Mutating a minibinder against a GreA/GreB C-terminal domain protein

The target is a protein from the Patescibacteria group that contains the C-terminal domain of the GreA/GreB transcription elongation factors.

Target sequence: MNMATQTNDTVCLWDKVKVRMADGSIRELCVVQIDEADLQAGKISSESPVAQAILGAKAGEKKEYQVGDKKMVIEVLEIIKPNATP

Starting binder, a 94-residue miniprotein: SEEELEAIYDLLALFLSFVSPDPSDFEILEITKDEDGTYTFTVRFDDGRTIKIRARREGDKLYLEAIRDGKITRATYDLRDSEIAKAFLEELEN

Predicted structure:
Amino acid sequence: MNMATQTNDTVCLWDKVKVRMADGSIRELCVVQIDEADLQAGKISSESPVAQAILGAKAGEKKEYQVGDKKMVIEVLEIIKPNATP
Amino acid sequence: SEEELEAIYDLLALFLSFVSPDPSDFEILEITKDEDGTYTFTVRFDDGRTIKIRARREGDKLYLEAIRDGKITRATYDLRDSEIAKAFLEELEN
Repeated sequence: MNMATQTNDTVCLWDKVKVRMADGSIRELCVVQIDEADLQAGKISSESPVAQAILGAKAGEKKEYQVGDKKMVIEVLEIIKPNATP
Repeated sequence: SEEELEAIYDLLALFLSFVSPDPSDFEILEITKDEDGTYTFTVRFDDGRTIKIRARREGDKLYLEAIRDGKITRATYDLRDSEIAKAFLEELEN
């Protein structure tokens, strides 16, 4: 019987993450590699400002990031891990 | 409005949050409108790079698109859900 070894409830590559964006809208995003990015499908590049802000964050955290002079706040609402059974 | 393009900058910054691997400061150099209703923003970053961002409204949807290094990034905003997108269009169209 596998132990529940998932002690890290943080946003990682390929997690589905429900967030509240700076404009108040709620989106489901997935951090992917740059070649796989497709914002219409919710796939954002790991190099994007949003991805950099939310990688490593826990559900319930609000993160700040900047684009130009604009300070943006994004809130991680829920993290949906892919299948954890290897 | 000539006082500030605050709402326009807000939406462009929100969109660039997904697009740019280098979110340096940016400046709108030019806004043009095509006969089909599409607006084109020419945006310059601190390092001198420029990109073009296109915005087009269809009903309650606002579509943004940018091409960078041959890659197209598109975002859709629902005007009923996004106050920033509403303000963007209000400022742009007035």

The site on the target includes strand residues Met21, Arg27, Leu29, Ile44, Tyr65, Val67 and Lys70, helix residues Leu39, Gln40, Pro49 and Val50, and loop residues Asp23, Glu47, Gly68 and Asp69. The binder meets it mainly with its first helix, the loop that follows, and its fifth strand. All structures here are computed, as is every verdict on whether binding rises, falls or holds; nothing is measured. Each mutant is compared with the parent, the best design so far, and every mutation is in the binder.

The mutant S17L/P23L/F26M ranks far lower than the starting design, and no reliable complex is predicted for it. In the parent, Ser17 of the first helix hydrogen bonds to the target's Tyr65 and, backbone to backbone, to Val50. The binder's Pro23 rests against target Pro49 and Val67, and its Phe26 also touches Val67. Leucine may be too large for position 17, but the mutations cannot be judged separately.

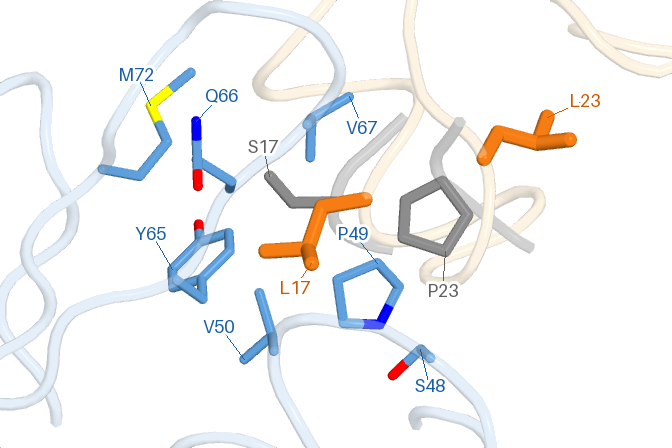
S17L and P23L, laid onto the parent's pose near target Pro49, Val50, Tyr65 and Val67, with old side chains gray, new ones orange and target residues blue. These views use one predicted model apiece and draw its polar contacts as dashes; the discussion ignores those that don't recur across predictions.

The mutant L16V/P21T is predicted to bind much more weakly, again without a dependable pose. The binder's Leu16 only grazes target Pro49 and Val67, and its Pro21 only grazes Glu47, so lost contacts explain little. Valine favors helices less than leucine does, and removing a proline loosens a loop, so the cause may lie in the binder's own shape.

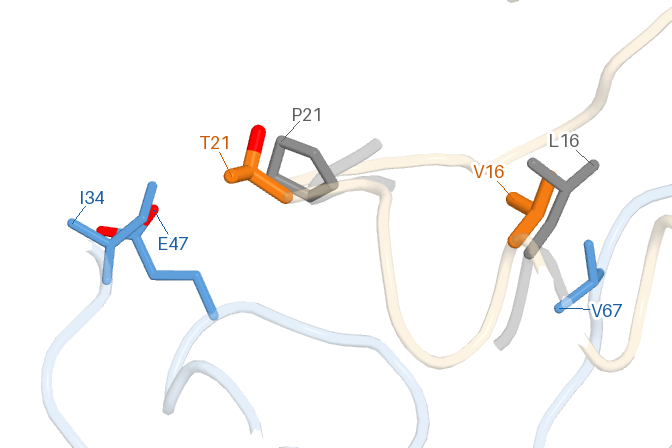
P21T and L16V beside target Ile34, Glu47 and Val67.

With D25Q/T73Q, the design ranks far higher. In the binder's loop, Asp25 sat close to the like charge of target Asp69, whereas neutral Gln25 lies against that residue and Gly68. On the fifth strand, Thr73 merely touched target Leu39, but the longer Gln73 hydrogen bonds to the backbone of Ala37 and Leu39. The binder's Tyr9 also gains hydrogen bonds to target Asp69. Relief of repulsion and new polar contacts probably both help, and this mutant becomes the parent.

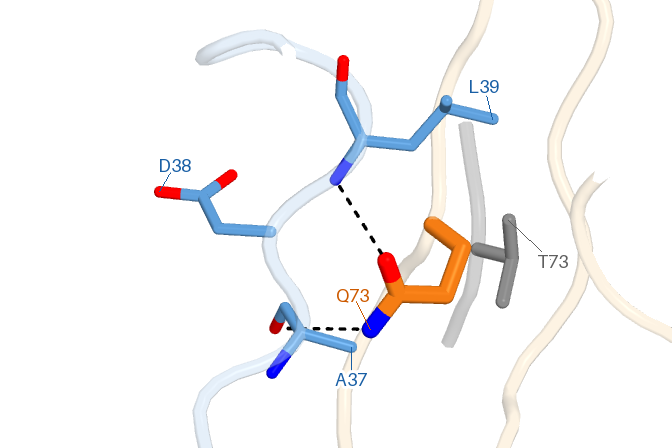
T73Q beside target Ala37, Asp38 and Leu39.

The mutant E6K/S17T ranks far below its parent and yields no trustworthy pose. The binder's Glu6 formed a salt bridge with target Lys70, and lysine replaces that attraction with a like charge. Threonine keeps a hydroxyl at position 17 but adds a methyl branch where the helix closely approaches target Val50 and Tyr65. Either mutation could be responsible.

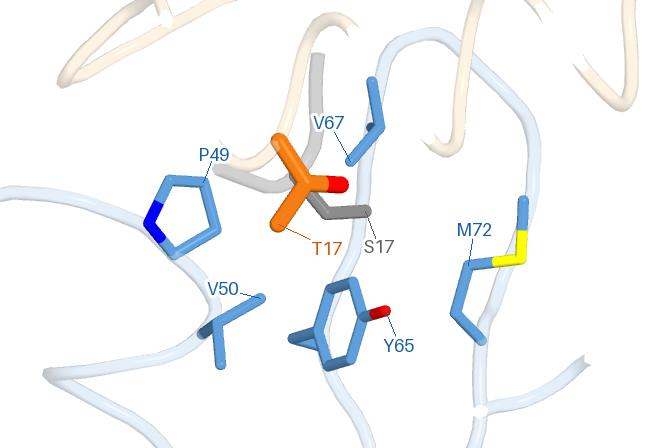
S17T among target Pro49, Val50, Tyr65 and Val67.

For L16F/P21R, predicted binding is much weaker. Phe16 makes fuller contact with target Val67 than leucine did, and Arg21 lies against target Glu47, as proline did, without forming a salt bridge. Elsewhere, the binder's Tyr9 loses its hold on target Asp69. These contacts do not readily explain so large a drop.

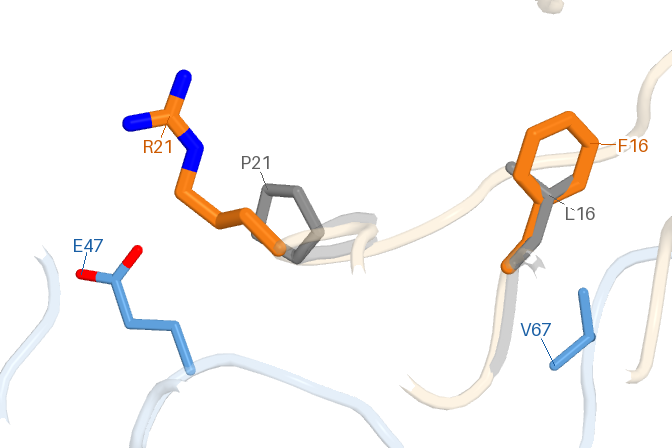
P21R and L16F next to target Glu47 and Val67.

The mutant F18W/R74G also ranks far lower. The binder's Phe18 sits in a largely hydrophobic patch formed by target Met21, Arg27, Leu29, Leu39 and Val50; the bulkier tryptophan reaches Ile44 but loses Val50. Arg74 was hydrogen bonded to target Gln40, partly backbone to backbone, whereas glycine hardly reaches it. The neighboring Gln73 also lets go of target Ala37, suggesting that flexible glycine unsettles the strand.

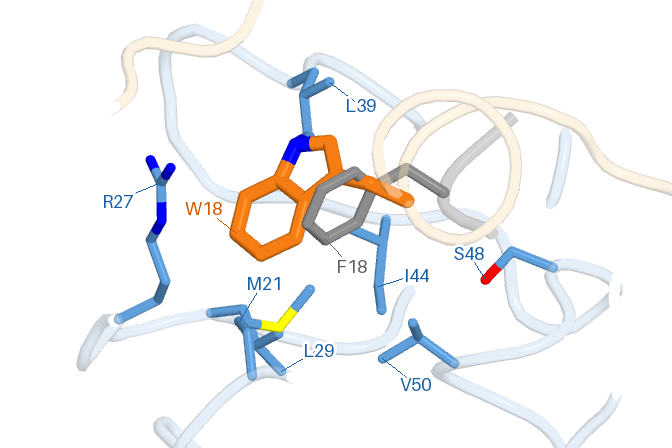
F18W among target Met21, Arg27, Leu29, Leu39, Ile44 and Val50.

The P23K/Y77M mutant is predicted to bind more weakly than the parent. Pro23 fitted against target Pro49 and Val67 and made a backbone hydrogen bond with Gly68, while Lys23 keeps no lasting contact. Position 77 is marginal with either side chain, and the binder's Gln73 loses its hydrogen bonds to the target backbone. Losing the rigid, nonpolar proline is the likelier cause, though it is not isolated.

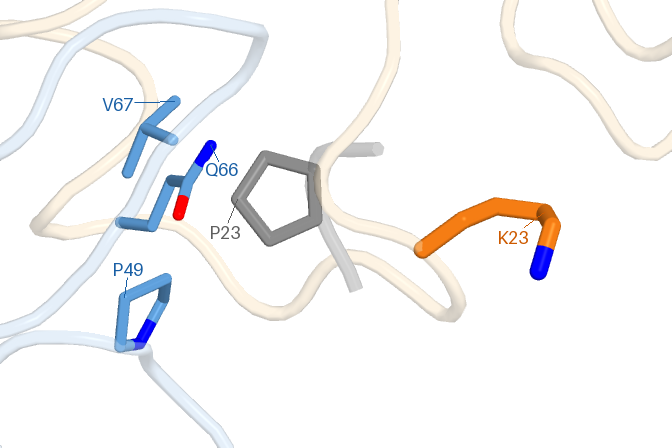
P23K near target Pro49, Gln66 and Val67.

The mutant S17G/A75L ranks higher. Gly17 gives up serine's hydrogen bond to target Tyr65 but keeps the backbone bond with Val50. Having no side chain may let the helix settle closer, since the binder's Leu14 now reaches target Met21 and Tyr65, and Leu16 meets Val67. On the fifth strand, Leu75 extends alanine's contact with target Leu39 to Arg27. The binder's Glu6 loses its salt bridge and Tyr9 its hydrogen bonds, so these appear dispensable. Both mutations are carried forward.

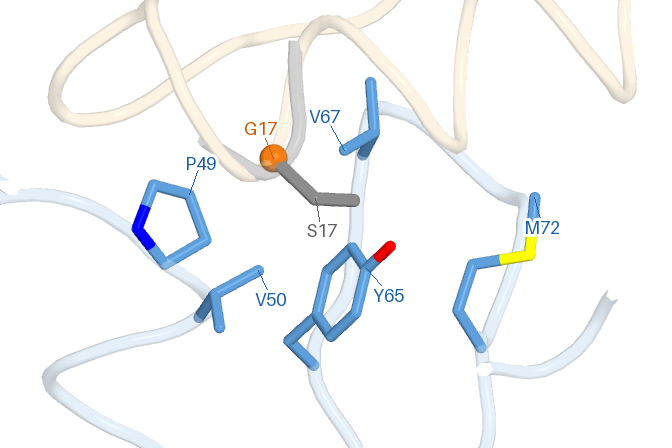
S17G facing target Pro49, Val50, Tyr65 and Val67.

The mutant R74H/L75G is expected to bind far more weakly. His74 still touches target Gln40 but lacks arginine's hydrogen bonds to it. Gly75 loses target Arg27 and scarcely reaches Leu39. The strand thus gives up polar and hydrophobic contacts together, and glycine probably makes it less stable as well.

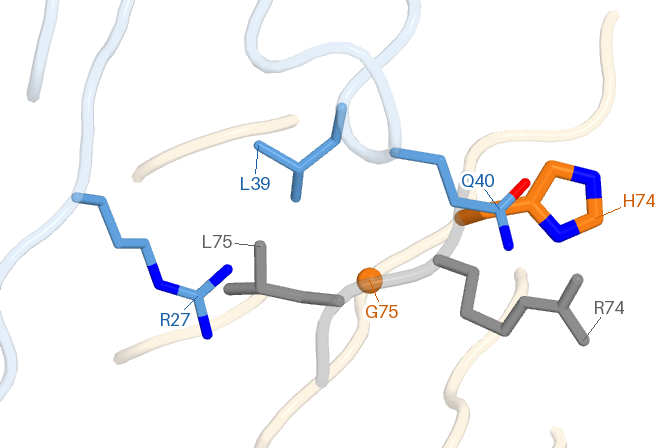
R74H and L75G opposite target Arg27, Leu39 and Gln40.

With S20M/I84L, the design ranks higher. Loop residue Met20 only brushes target Ser48 and Pro49, and Leu84, in the second helix, touches target Asp23 as isoleucine did. The differences appear elsewhere: the binder's Phe15 meets target Leu39 and its Lys71 hydrogen bonds to the backbone of Asp35, while its Leu14 loses Met21 and Tyr65. A small shift in seating may account for the gain, which the mutated side chains do not explain directly. This is the new parent.

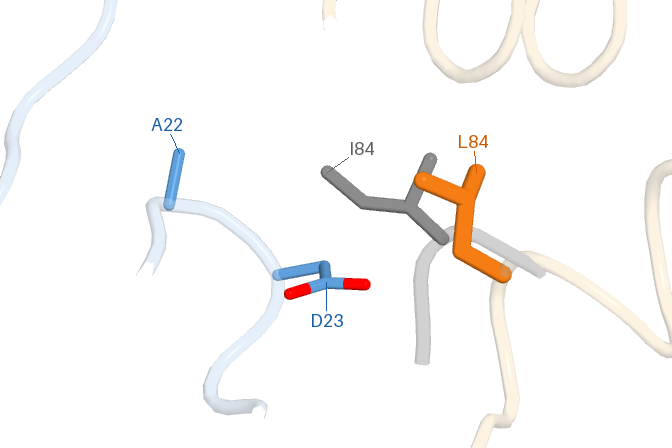
I84L beside target Ala22 and Asp23.

The mutant F15M/G17W/R74S falls far down the ranking. Met15 preserves the contact with target Leu39. Trp17 spreads over target Pro49, Val50, Tyr65 and Val67, but the backbone hydrogen bond with Val50 disappears. Ser74 still hydrogen bonds to target Gln40, though no longer backbone to backbone. The added surface contact apparently cannot replace close backbone pairing.

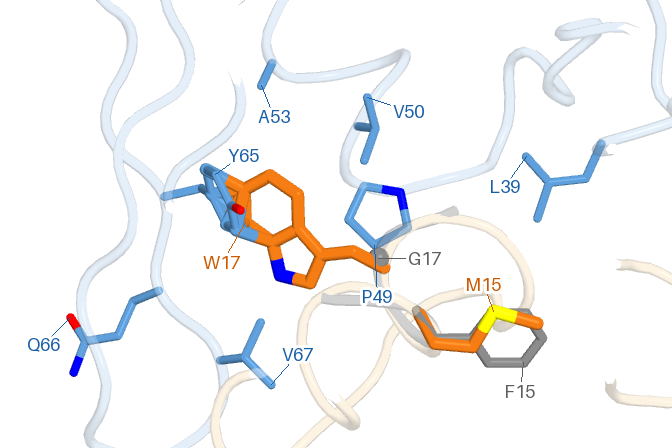
G17W and F15M near target Leu39, Pro49, Val50, Tyr65 and Val67.

The mutant S24T/D69R/E83P is predicted to bind more tightly. The binder's Asp69, in a loop, had no persistent contact, but Arg69 forms a salt bridge with target Glu47 and lies along Ile34. Thr24 skims target Val67 and Gly68 as serine did, and position 83 stays clear of the target. Arginine is the most plausible source of the gain, although removing acidic residues may itself suit this acidic site. All three mutations pass into the parent.

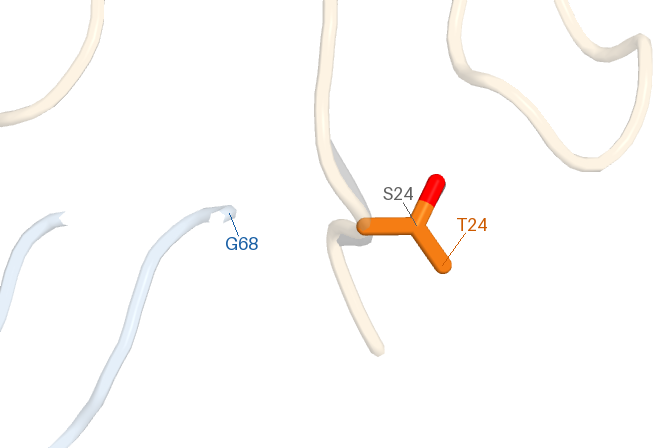
S24T next to target Gly68.

The mutant E3N/L14F/Q25N ranks about level with the parent. Position 3 remains away from the interface. Phe14 keeps leucine's contacts with target Asp23 and Met72 and adds Met21 and Tyr65, while Asn25 adds a hydrogen bond to target Asp69. However, the binder's Phe15 loses target Leu39, Phe18 loses Ile44, and Arg74 loses a hydrogen bond to Gln40. Gains and losses seem to cancel, and the parent is retained.

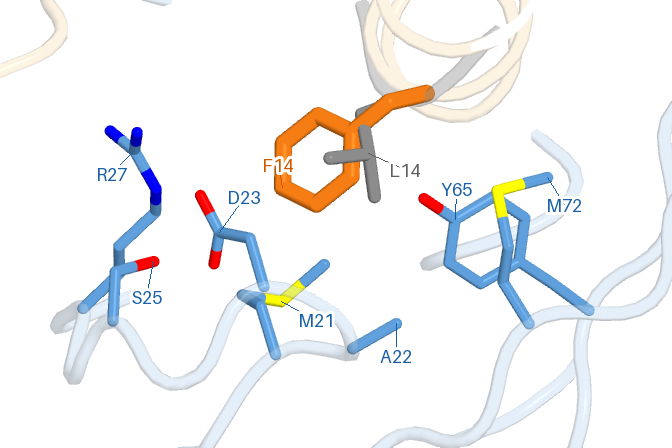
L14F among target Met21, Asp23, Tyr65 and Met72.

For A13F/P21F/L75K, the ranking is far lower and no credible complex emerges. The binder's small Ala13 lay against target Val67, where phenylalanine may not fit. Pro21, which touched target Glu47, no longer stiffens the loop, and Lys75 puts a positive charge where leucine met target Arg27 and Leu39. Any of these could disrupt the interface.

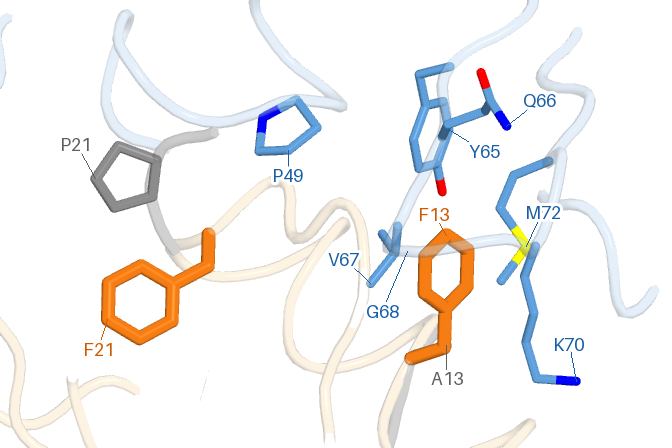
A13F and P21F, laid onto the parent's pose near target Pro49, Tyr65, Val67 and Lys70.

The mutant P23M/R69N/Y77R is predicted to bind much more weakly. Met23 retains target Val67 but loses Pro49 and the backbone bond with Gly68. Asn69 gives up the salt bridge with target Glu47, and the binder's Gln73 no longer rests on Ala37 and Leu39. Arg77 gains a salt bridge with target Asp23 and a hydrogen bond to Ser25, evidently too little to compensate.

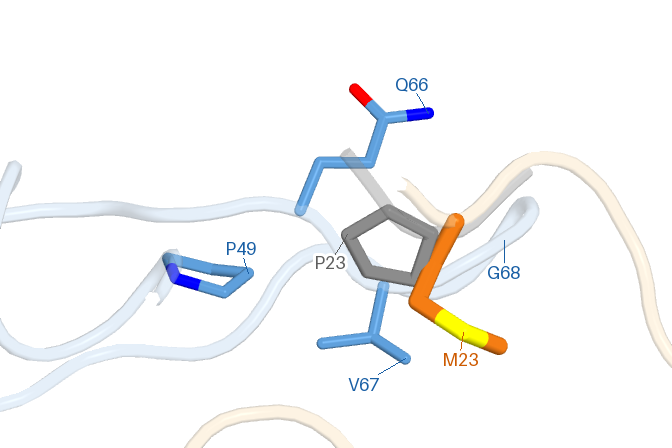
P23M near target Pro49, Val67 and Gly68.

The mutant L14F/V43L/Q73S ranks lower. Phe14 again reaches target Met21, and again the binder's Phe15 and Phe18 lose Leu39 and Ile44, respectively. Position 43 lies off the interface. Ser73 touches target Leu39 but lacks glutamine's hydrogen bonds to the target backbone. Since L14F was tolerated in another combination, the shorter side chain at 73 is the likeliest cause.

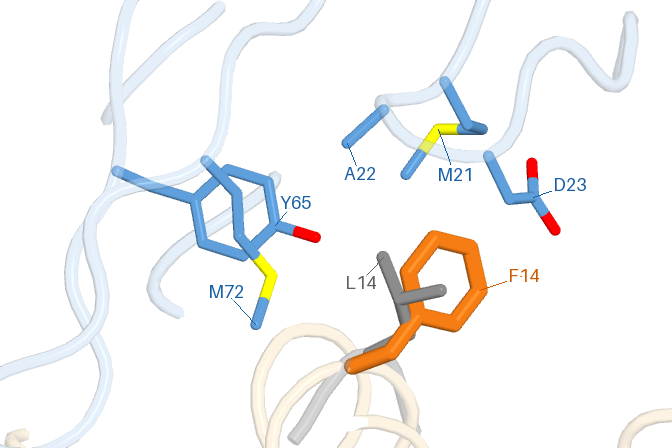
L14F beside target Met21, Asp23 and Met72.

With A13P/L16I/T24V, predicted binding weakens sharply. Pro13 and Ile16 both keep contact with target Val67, and Pro13 adds Lys70, but proline within a helix tends to distort it. The following loop also shifts: Val24 takes over the contact with target Pro49 and the backbone bond with Gly68, while the binder's Pro23 loses these along with Val67. The new arrangement is presumably a poorer fit.

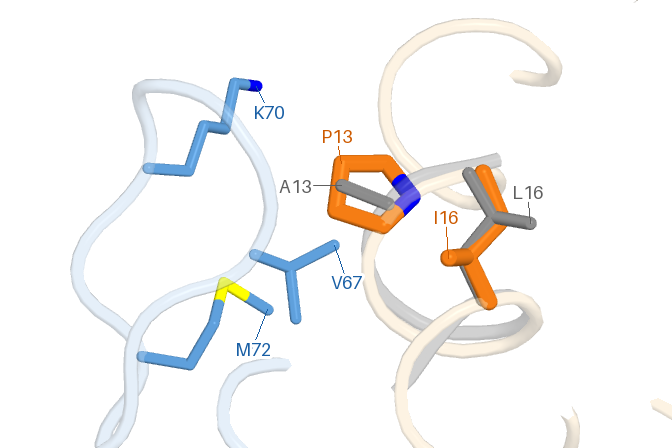
A13P and L16I near target Val67, Lys70 and Met72.

The best design overall is S17G/S20M/S24T/D25Q/D69R/T73Q/A75L/E83P/I84L. It ranks far higher than the starting binder, and its interface is predicted with confidence.

Final sequence: SEEELEAIYDLLALFLGFVMPDPTQFEILEITKDEDGTYTFTVRFDDGRTIKIRARREGDKLYLEAIRRGKIQRLTYDLRDSPLAKAFLEELEN

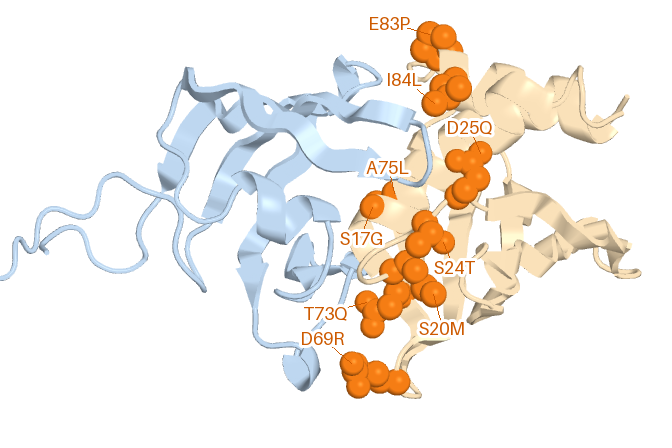
The final complex, with the target pale blue, the binder pale orange and side chains that differ from the start as orange spheres.

Because the mutations came in groups, what this target wants is inferred from their pattern. In the binder's first helix, the predictions favor a small Ala13 and an aliphatic Leu16 against target Val67, glycine at 17 for backbone pairing with Val50, and Phe18 in the hydrophobic patch around Met21, Leu29 and Leu39. In the following loop they favor rigid prolines at 21 and 23 and a neutral amide at 25 beside target Asp69. Farther along the binder, they favor a positive Arg69 opposite target Glu47, a long, polar Gln73 reaching the backbone of Ala37 and Leu39, Arg74 paired with Gln40, and a hydrophobic Leu75 against Arg27 and Leu39. They argue against bulk or proline at 13, anything larger than serine at 17, replacing those loop prolines, glycine at 74 or 75, and like charges facing across the interface.